A phenylalanine sits on a helix of this target with acidic residues on either side, so a binder here has to offer something greasy and something charged almost in the same place. The target is a PqqD family chaperone of lasso peptide biosynthesis from Desulfobacteraceae, possibly one domain of it. The binder is an antibody Fv with a heavy chain (HC) and a light chain (LC).

Target sequence: MILDTKVTRSDEVLTSEVDGEVVMMSIDAGTYSGLDAIGSKIWELLEKPITVSEICDIMMSRYDVERDVCEKDVLSFLEDLASDNTIRIVDADR

Starting binder, HC then LC: VH: QVQLQHSGGGLEQPGGSLRISCAASGFTHTNLESSWVRQAPGKGLQWVSTISASSRVFHYADSVRGRFTVSRDTSKNMVYLQMNSLRVEDTALYYCVKRDGVKQFWGQGTLVTVSS VL: DIQMTQSPATLSVSPGETVTLSCRASQSINNKLAWYRHKAGQAPMILVSGASTLQSGAPARFSGSGYGTEFTLTITSLQSEDFAVYYCLQWYRQEWTFGQGTKVEVK

Here is the predicted structure of the unmutated complex.
């Protein structure tokens, strides 16, 4: 996954919000997952297809963070979500 | 040399609380996907909880949801499992496990006993 | 969740024999499967990960194969330390699932 990679939410997750934090439930797995406060803010941006670079631009406008730190942190989080199939990669040209 | 050192195990009563810890040393990467796995007496291995490499995603087995909380202190290279509302069936040897790609590293385990 | 079914439940064999253990996943896990040997009183020892990649420190007599839903572990020329319980683990999801185990015991 690189800065130009476009991602969006998978259709296969049920979510709710408790005190500003996202809770995910997998009906098939019978398990529960959660996101922290920063992860939940990034999750809001994933409602529609968005590039990693665009996520970083928005997060830097909200938080006092260096670009390289933001990019590493956002990429690491998105890789966690992709490994769980809660997000999907979208073809940027189509 | 990679090492995972456990601490915090012991004896508790049903309804009590306990925190167990896993200290990591010798790893090239500071934040790895980290899991707690337990084995009750006479039983197989059971996954309990995972904290993701980013520390922003948390997962729990249904049997511990709402009672156990996994967390990380990256400055100390520590992973914790806070166990509340303990039950007799939570009695087990608890292992800390870290995954780095195909590699997985196990601690030696810490015993948690819950009995009246 | 992804269910992992191991067979046989128990295997009675003599030292020096070759055995094959099976693990089946309820859905495709690609190659995201690991095999462990677990002797009482010790932490589980990883033998194979990525379905077929022998792990550092694991004896060369262990080999794994499979992809998708069907996986095997082969142990050639069983040694005394190989009489133990063997587990498969899927790590395709962060919510891990272990098989119930196969006990390999001396005949």

Residues are numbered sequentially along each chain shown. The structures and the outcomes alike are computed estimates of interface quality; no experiment stands behind them.

The phenylalanine is target Phe77, on a helix that also carries Asp73, Asp80 and Asp84. Beside it runs a strand, Gly30 to Leu35, that leads into Asp36. In the starting model, CDR-H2 of the HC covers both. The backbones of HC Arg56, Phe58 and Tyr60 hydrogen-bond with target Asp36, Gly34 and Tyr32, while HC Ser52 and Ser54 reach Asp80. LC Gln94 and Glu95, in CDR-L3, touch the edge of the site near Thr31 and Asp84.

Each candidate below changes the running best, which at first is the starting binder.

### Candidate 1: HC R56Q

This substitution in CDR-H2 is predicted to be strongly harmful, and the running best stays as it was. HC Arg56 forms salt bridges with target Asp36 and Asp73 and packs against Ile38 and Phe77. Glutamine is polar but uncharged, so the loss of those salt bridges probably matters. The model does not place Gln56 reliably, so its own contacts cannot be read.

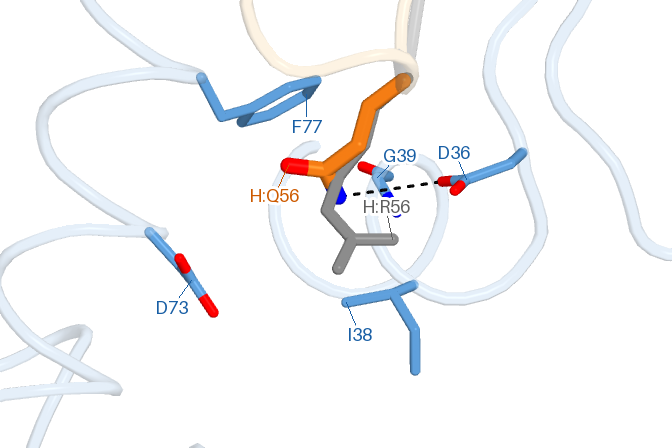
HC R56Q, with the old side chain in gray, the new one in orange and target residues, including Asp36, Asp73 and Phe77, in blue. Each close-up shows one of several predicted models, with close polar atoms joined by dashes; the text follows the consensus of the predictions, so the two can differ.

### Candidate 2: HC S54R/LC R93H/LC E95N

Together, these three substitutions are predicted to be strongly harmful; none is kept. HC Ser54 packs on target Ser76 and Phe77 and hydrogen-bonds to Asp80 through both backbone and side chain. LC Arg93 makes only slight contact with Ser26 and Asp84, while LC Glu95 hydrogen-bonds to Thr31 but lies near the like-charged Asp84. None of the new residues is placed with confidence, and the blame cannot be divided among them.

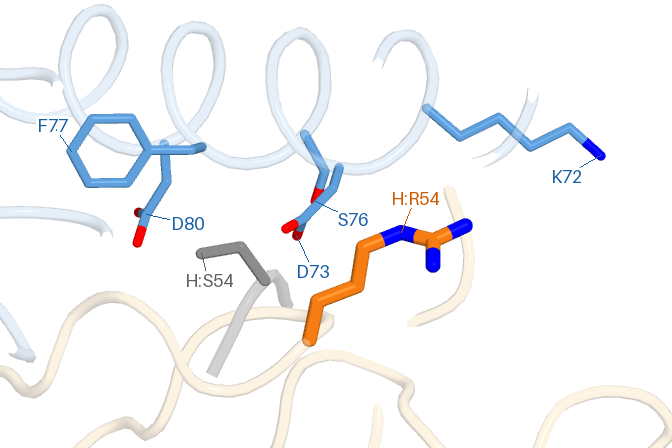
HC S54R near target Asp73, Ser76, Phe77 and Asp80.

### Candidate 3: HC R56W

Tryptophan at HC position 56 is predicted to be strongly harmful, so arginine remains. The position faces target Phe77, which might seem to invite an aromatic partner, but it also faces Asp36 and Asp73. A likely reason is that tryptophan has no positive charge to offer those acids. Its modelled position is too uncertain to say more.

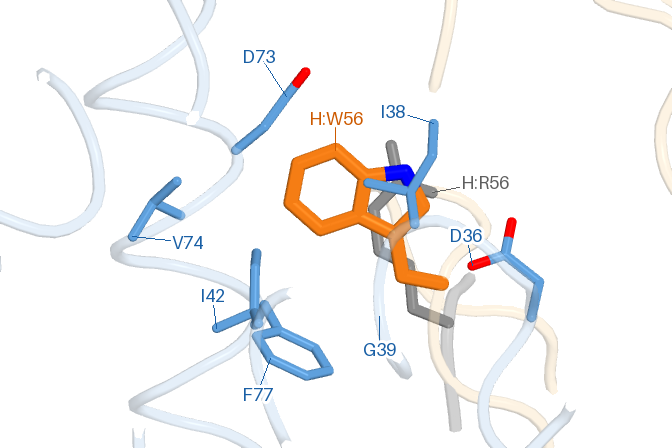
HC R56W near target Asp36, Ile38, Asp73 and Phe77.

### Candidate 4: HC A53R

Here the substitution is predicted to be helpful, and HC Arg53 joins the running best. The position is in CDR-H2, at the margin of the contact with target Ser76 and Asp80. Alanine makes only slight contact there, and so does arginine, so the listed contacts do not explain the gain. Positive charge near an acidic surface may contribute.

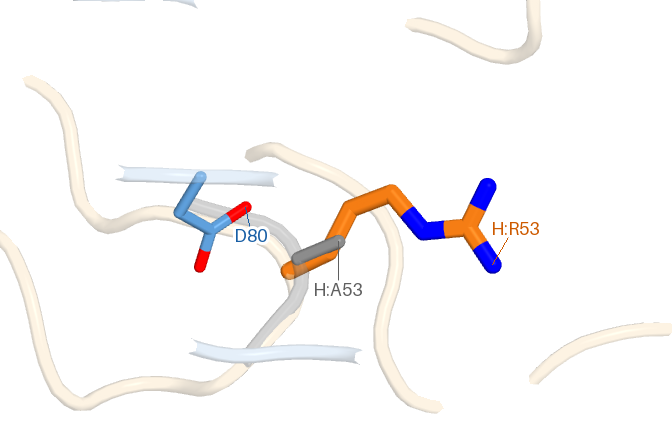
HC A53R near target Asp80.

### Candidate 5: HC V57I

Adding one carbon to this CDR-H2 side chain is predicted to be harmful, and valine stays. HC Val57 packs on target Leu35 and Phe77. Isoleucine keeps both contacts and adds Asp80 and Leu81, while LC Tyr92 and Gln94 pick up hydrogen bonds nearby. By contact alone this looks like an improvement, so the contacts do not explain the result.

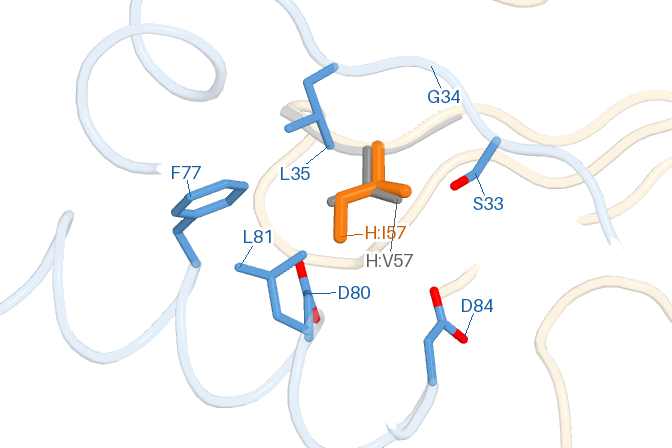
HC V57I near target Leu35, Phe77, Asp80 and Leu81.

### Candidate 6: HC S52K/LC R93L/LC E95F

This trio is predicted to be strongly helpful, and all three substitutions are carried forward. In CDR-H2, HC Ser52 hydrogen-bonds to target Asp80; HC Lys52 still packs there, and adds a hydrogen bond to Ser83 and a salt bridge with Asp84. In CDR-L3, position 93 trades packing on Ala29 for packing on Asn85. LC Glu95 gives up a hydrogen bond to the backbone of Tyr32, and Phe95 packs on Ala29 and Thr31 instead. Lysine's charge suits Asp84, but this candidate alone cannot show which substitution brings the gain.

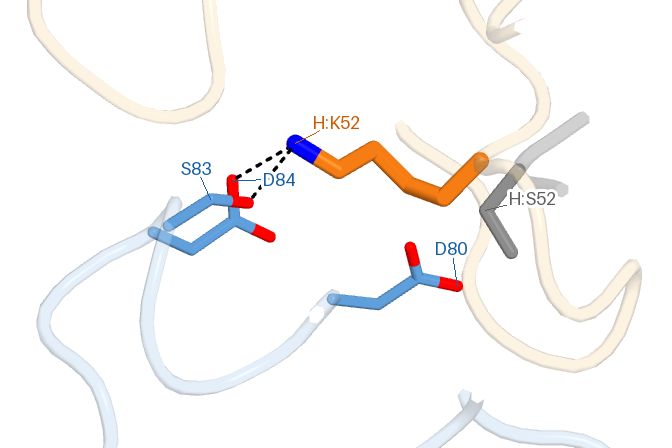
HC S52K near target Asp80, Ser83 and Asp84.

### Candidate 7: LC F95A

Trimming the new phenylalanine to alanine is predicted to be helpful, and LC Ala95 replaces it in the running best. Phe95 packs on target Ala29 and Thr31; Ala95 makes only slight contact with the same pair. Less contact goes with a better prediction, perhaps because a bulky ring fits poorly at this edge.

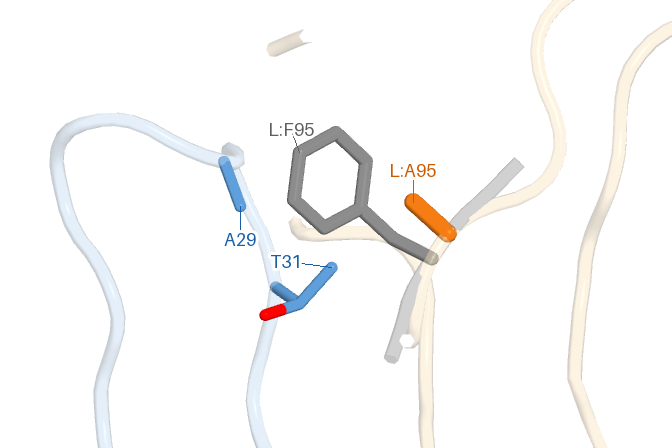
LC F95A near target Ala29 and Thr31.

### Candidate 8: HC K52S/HC K103D/LC L93R

As a set, these substitutions are predicted to be harmful, and none is kept. HC Ser52 recovers its hydrogen bond to target Asp80 but loses the link to Ser83 and the salt bridge with Asp84. HC position 103, in CDR-H3, has no steady target contact before or after. LC Arg93 makes only slight contact with Asn85, where Leu93 packs. Losing the lysine is a plausible cause, though the set does not isolate it.

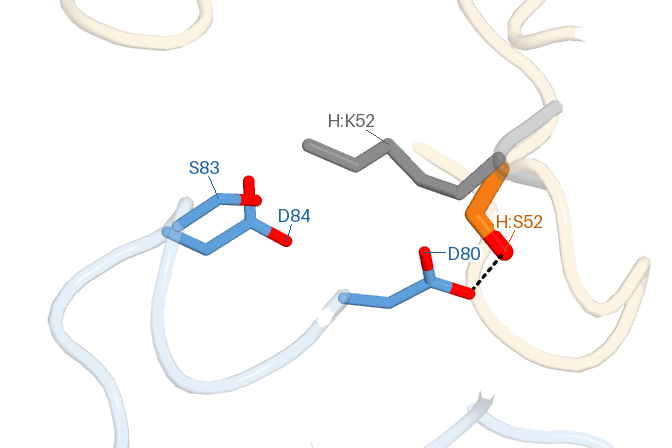
HC K52S near target Asp80, Ser83 and Asp84.

### Candidate 9: HC H59Y

Tyrosine at HC position 59 is predicted to be strongly harmful, and histidine stays. In CDR-H2, HC His59 hydrogen-bonds to target Ser33 and Asp84. Tyr59 keeps the bond to Asp84 but only packs on Ser33. Elsewhere, HC Tyr60 stops packing on Tyr32 and LC Leu93 stops packing on Asn85. The larger side chain may disturb its surroundings.

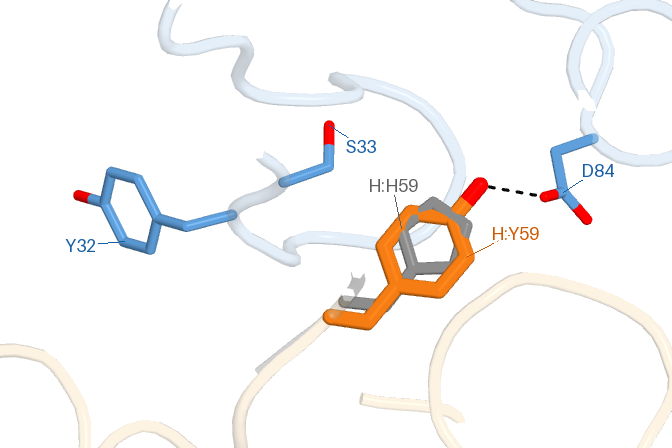
HC H59Y near target Tyr32, Ser33 and Asp84.

### Candidate 10: HC K52S

Made alone, this substitution is predicted to be strongly harmful, so HC Lys52 stays. Serine again hydrogen-bonds to target Asp80, and again the contacts with Ser83 and Asp84 disappear. With nothing else changed, the drop belongs to position 52, and the lost salt bridge is the likeliest reason.

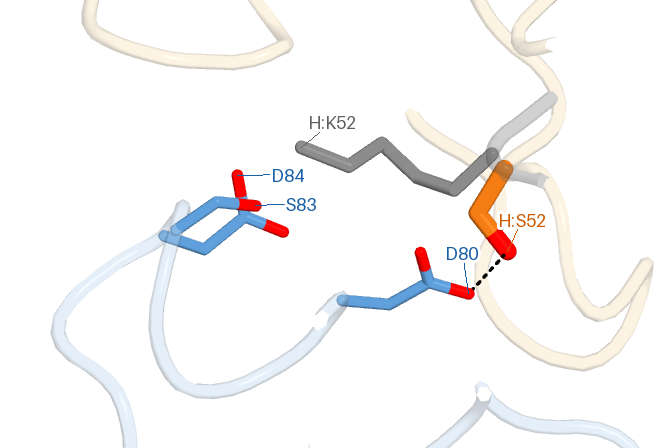
HC K52S, as a single substitution, near target Asp80, Ser83 and Asp84.

### Candidate 11: HC R56Y/HC V57T/LC L93P

The combination is predicted to be strongly harmful, and the running best is unchanged. It removes the arginine that pairs with target Asp36 and Asp73, the valine that packs on Leu35, Phe77 and Asp80, and the leucine that packs on Asn85. No new residue has a dependable position, so the shares cannot be separated. Losing the charge at HC position 56 probably contributes.

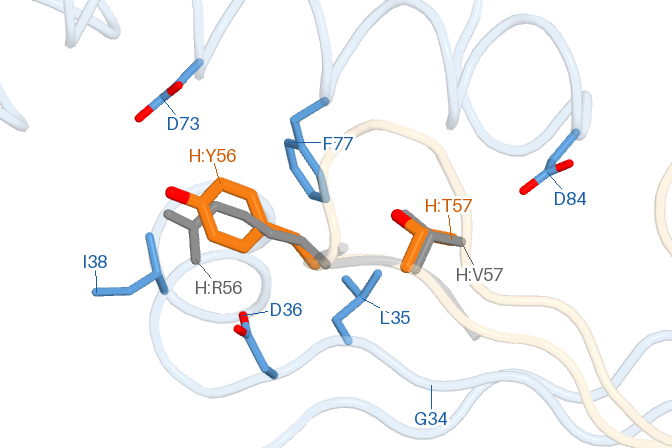
HC R56Y and HC V57T near target Leu35, Asp36, Asp73 and Phe77.

### Candidate 12: HC R56E

Reversing the charge at HC position 56 is predicted to be strongly harmful; arginine stays. Glu56 keeps the backbone hydrogen bond with target Asp36 and still packs on Asp36 and Phe77. Both salt bridges are gone, however, and a negative side chain now sits close to Asp36. Repulsion between like charges is the probable reason.

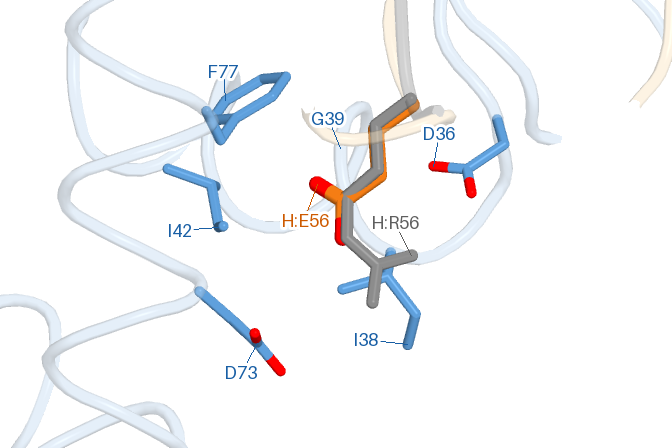
HC R56E near target Asp36, Ile38, Asp73 and Phe77.

### Candidate 13: LC Y92K

This CDR-L3 substitution is predicted to be harmless, neither better nor worse to any clear degree, and it is not carried forward. LC Tyr92 makes only slight contact with target Ser83 and Asn85, and Lys92 makes no steady contact at all. A residue that contributes little can probably be exchanged at little cost, even though LC Leu93 and Gln94 lose some packing here.

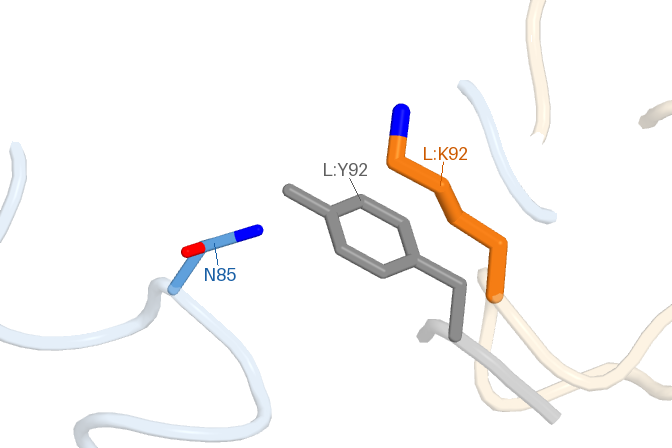
LC Y92K near target Asn85.

### Candidate 14: HC S54L

Leucine at HC position 54 is predicted to be strongly harmful, and serine stays. Ser54 packs on target Ser76 and Phe77 and bonds twice to Asp80. Leu54 loses all of this and packs on Asp73 instead, while HC Arg56 loses its salt bridge with that same Asp73. A greasy side chain among acids is probably a poor exchange for a small polar one.

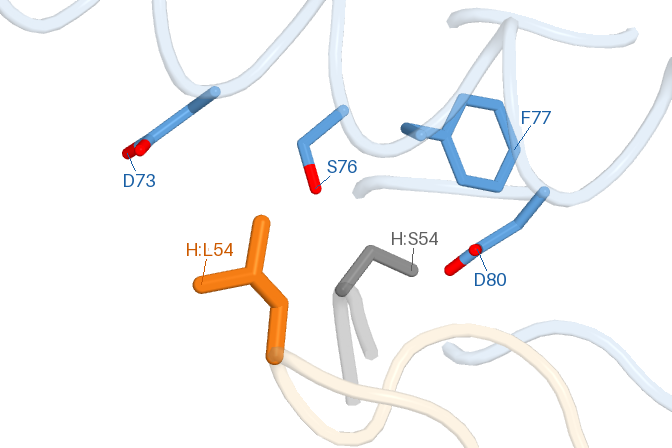
HC S54L near target Asp73, Ser76, Phe77 and Asp80.

### Candidate 15: HC R53G

Removing the side chain at HC position 53 is predicted to be harmful, so arginine stays. Gly53 gains a backbone hydrogen bond to target Asp80, where Arg53 makes only slight contact. The extra bond does not rescue the candidate. The loss of positive charge near Asp80 may be the reason, though the contacts do not prove it.

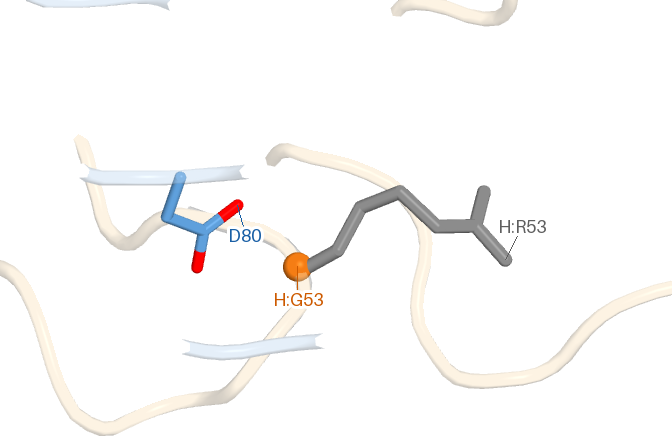
HC R53G near target Asp80.

### Candidate 16: HC S55R

Arginine at HC position 55 is predicted to be harmful, and serine is retained. Both residues make only slight contact with target Asp36 and Asp80, and LC Leu93 loses its packing on Asn85. The contacts offer no clear explanation. Nearby acids alone evidently do not guarantee that an added positive charge will help.

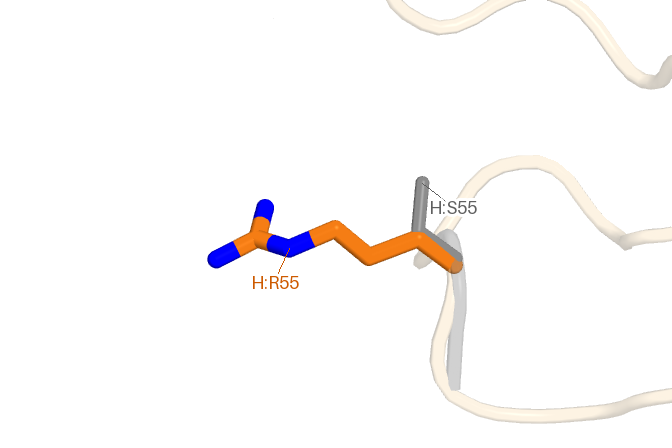
HC S55R, with no target residue close enough to be drawn.

### Candidate 17: HC R56W/HC F58L/LC L93N

These three substitutions together are predicted to be strongly harmful, and none is adopted. HC Phe58 packs on target Gly34, Leu35 and Asp36 and pairs with Gly34 through its backbone; LC Leu93 packs on Asn85. None of the replacements is placed reliably. R56W is strongly harmful by itself, so this result says little about the other two.

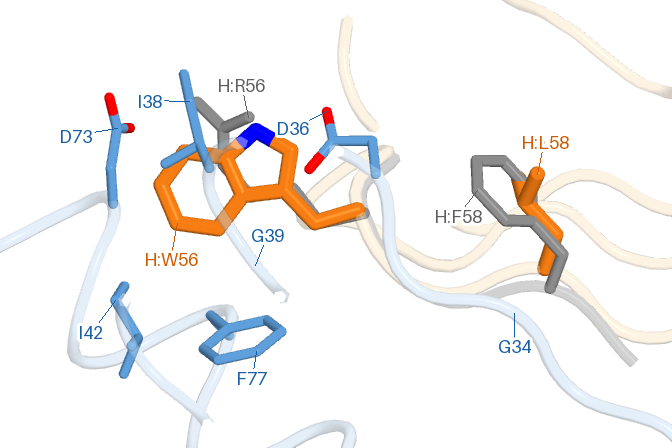
HC R56W and HC F58L near target Gly34, Asp36, Asp73 and Phe77.

### The overall best

The best design is the one reached with LC F95A. It differs from the starting binder by HC S52K, HC A53R, LC R93L and LC E95A, and is predicted to be strongly helpful relative to that start.

Final binder, HC then LC: VH: QVQLQHSGGGLEQPGGSLRISCAASGFTHTNLESSWVRQAPGKGLQWVSTIKRSSRVFHYADSVRGRFTVSRDTSKNMVYLQMNSLRVEDTALYYCVKRDGVKQFWGQGTLVTVSS VL: DIQMTQSPATLSVSPGETVTLSCRASQSINNKLAWYRHKAGQAPMILVSGASTLQSGAPARFSGSGYGTEFTLTITSLQSEDFAVYYCLQWYLQAWTFGQGTKVEVK

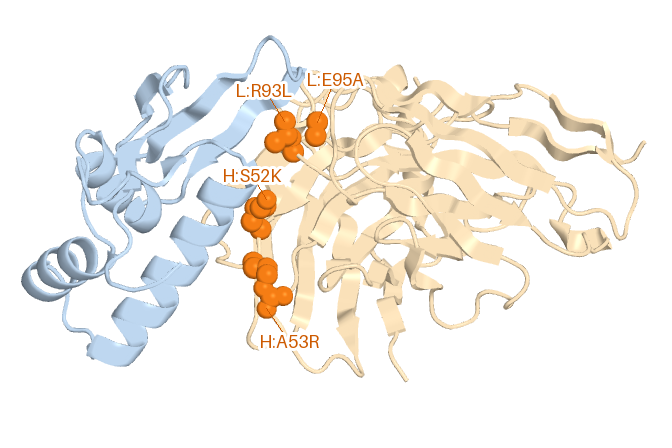
The whole final complex, with the target in pale blue, the binder in pale orange and the side chains that differ from the start as orange spheres.

### What this target wants from a binder

The predictions favor a CDR-H2 that answers the target's acids with well-placed positive charge. HC position 56 wants arginine, for target Asp36 and Asp73: glutamine, tryptophan and glutamate each fail there alone. HC position 52 favors lysine, which reaches Ser83 and Asp84, over serine. Arginine is preferred to alanine or glycine at HC position 53, for reasons the contacts leave open. Charge must still be placed with care, since arginine at HC position 55 is predicted to be harmful.

Between these charges, small or exact side chains do best. HC position 54 wants serine, bonded to Asp80, rather than leucine; arginine there was tried only in company. HC position 57 favors valine over the larger isoleucine, and HC position 59 favors histidine over tyrosine. HC Phe58 covers the strand near Gly34 and Leu35, but its replacement was never tested alone.

The LC plays a lighter part. Alanine beats phenylalanine at position 95, position 92 tolerates change, and the value of leucine at position 93 remains unsettled because it was only ever changed in company. What to avoid, then, is losing or reversing the charge at HC position 56, putting grease at HC position 54, and adding bulk merely to gain contacts.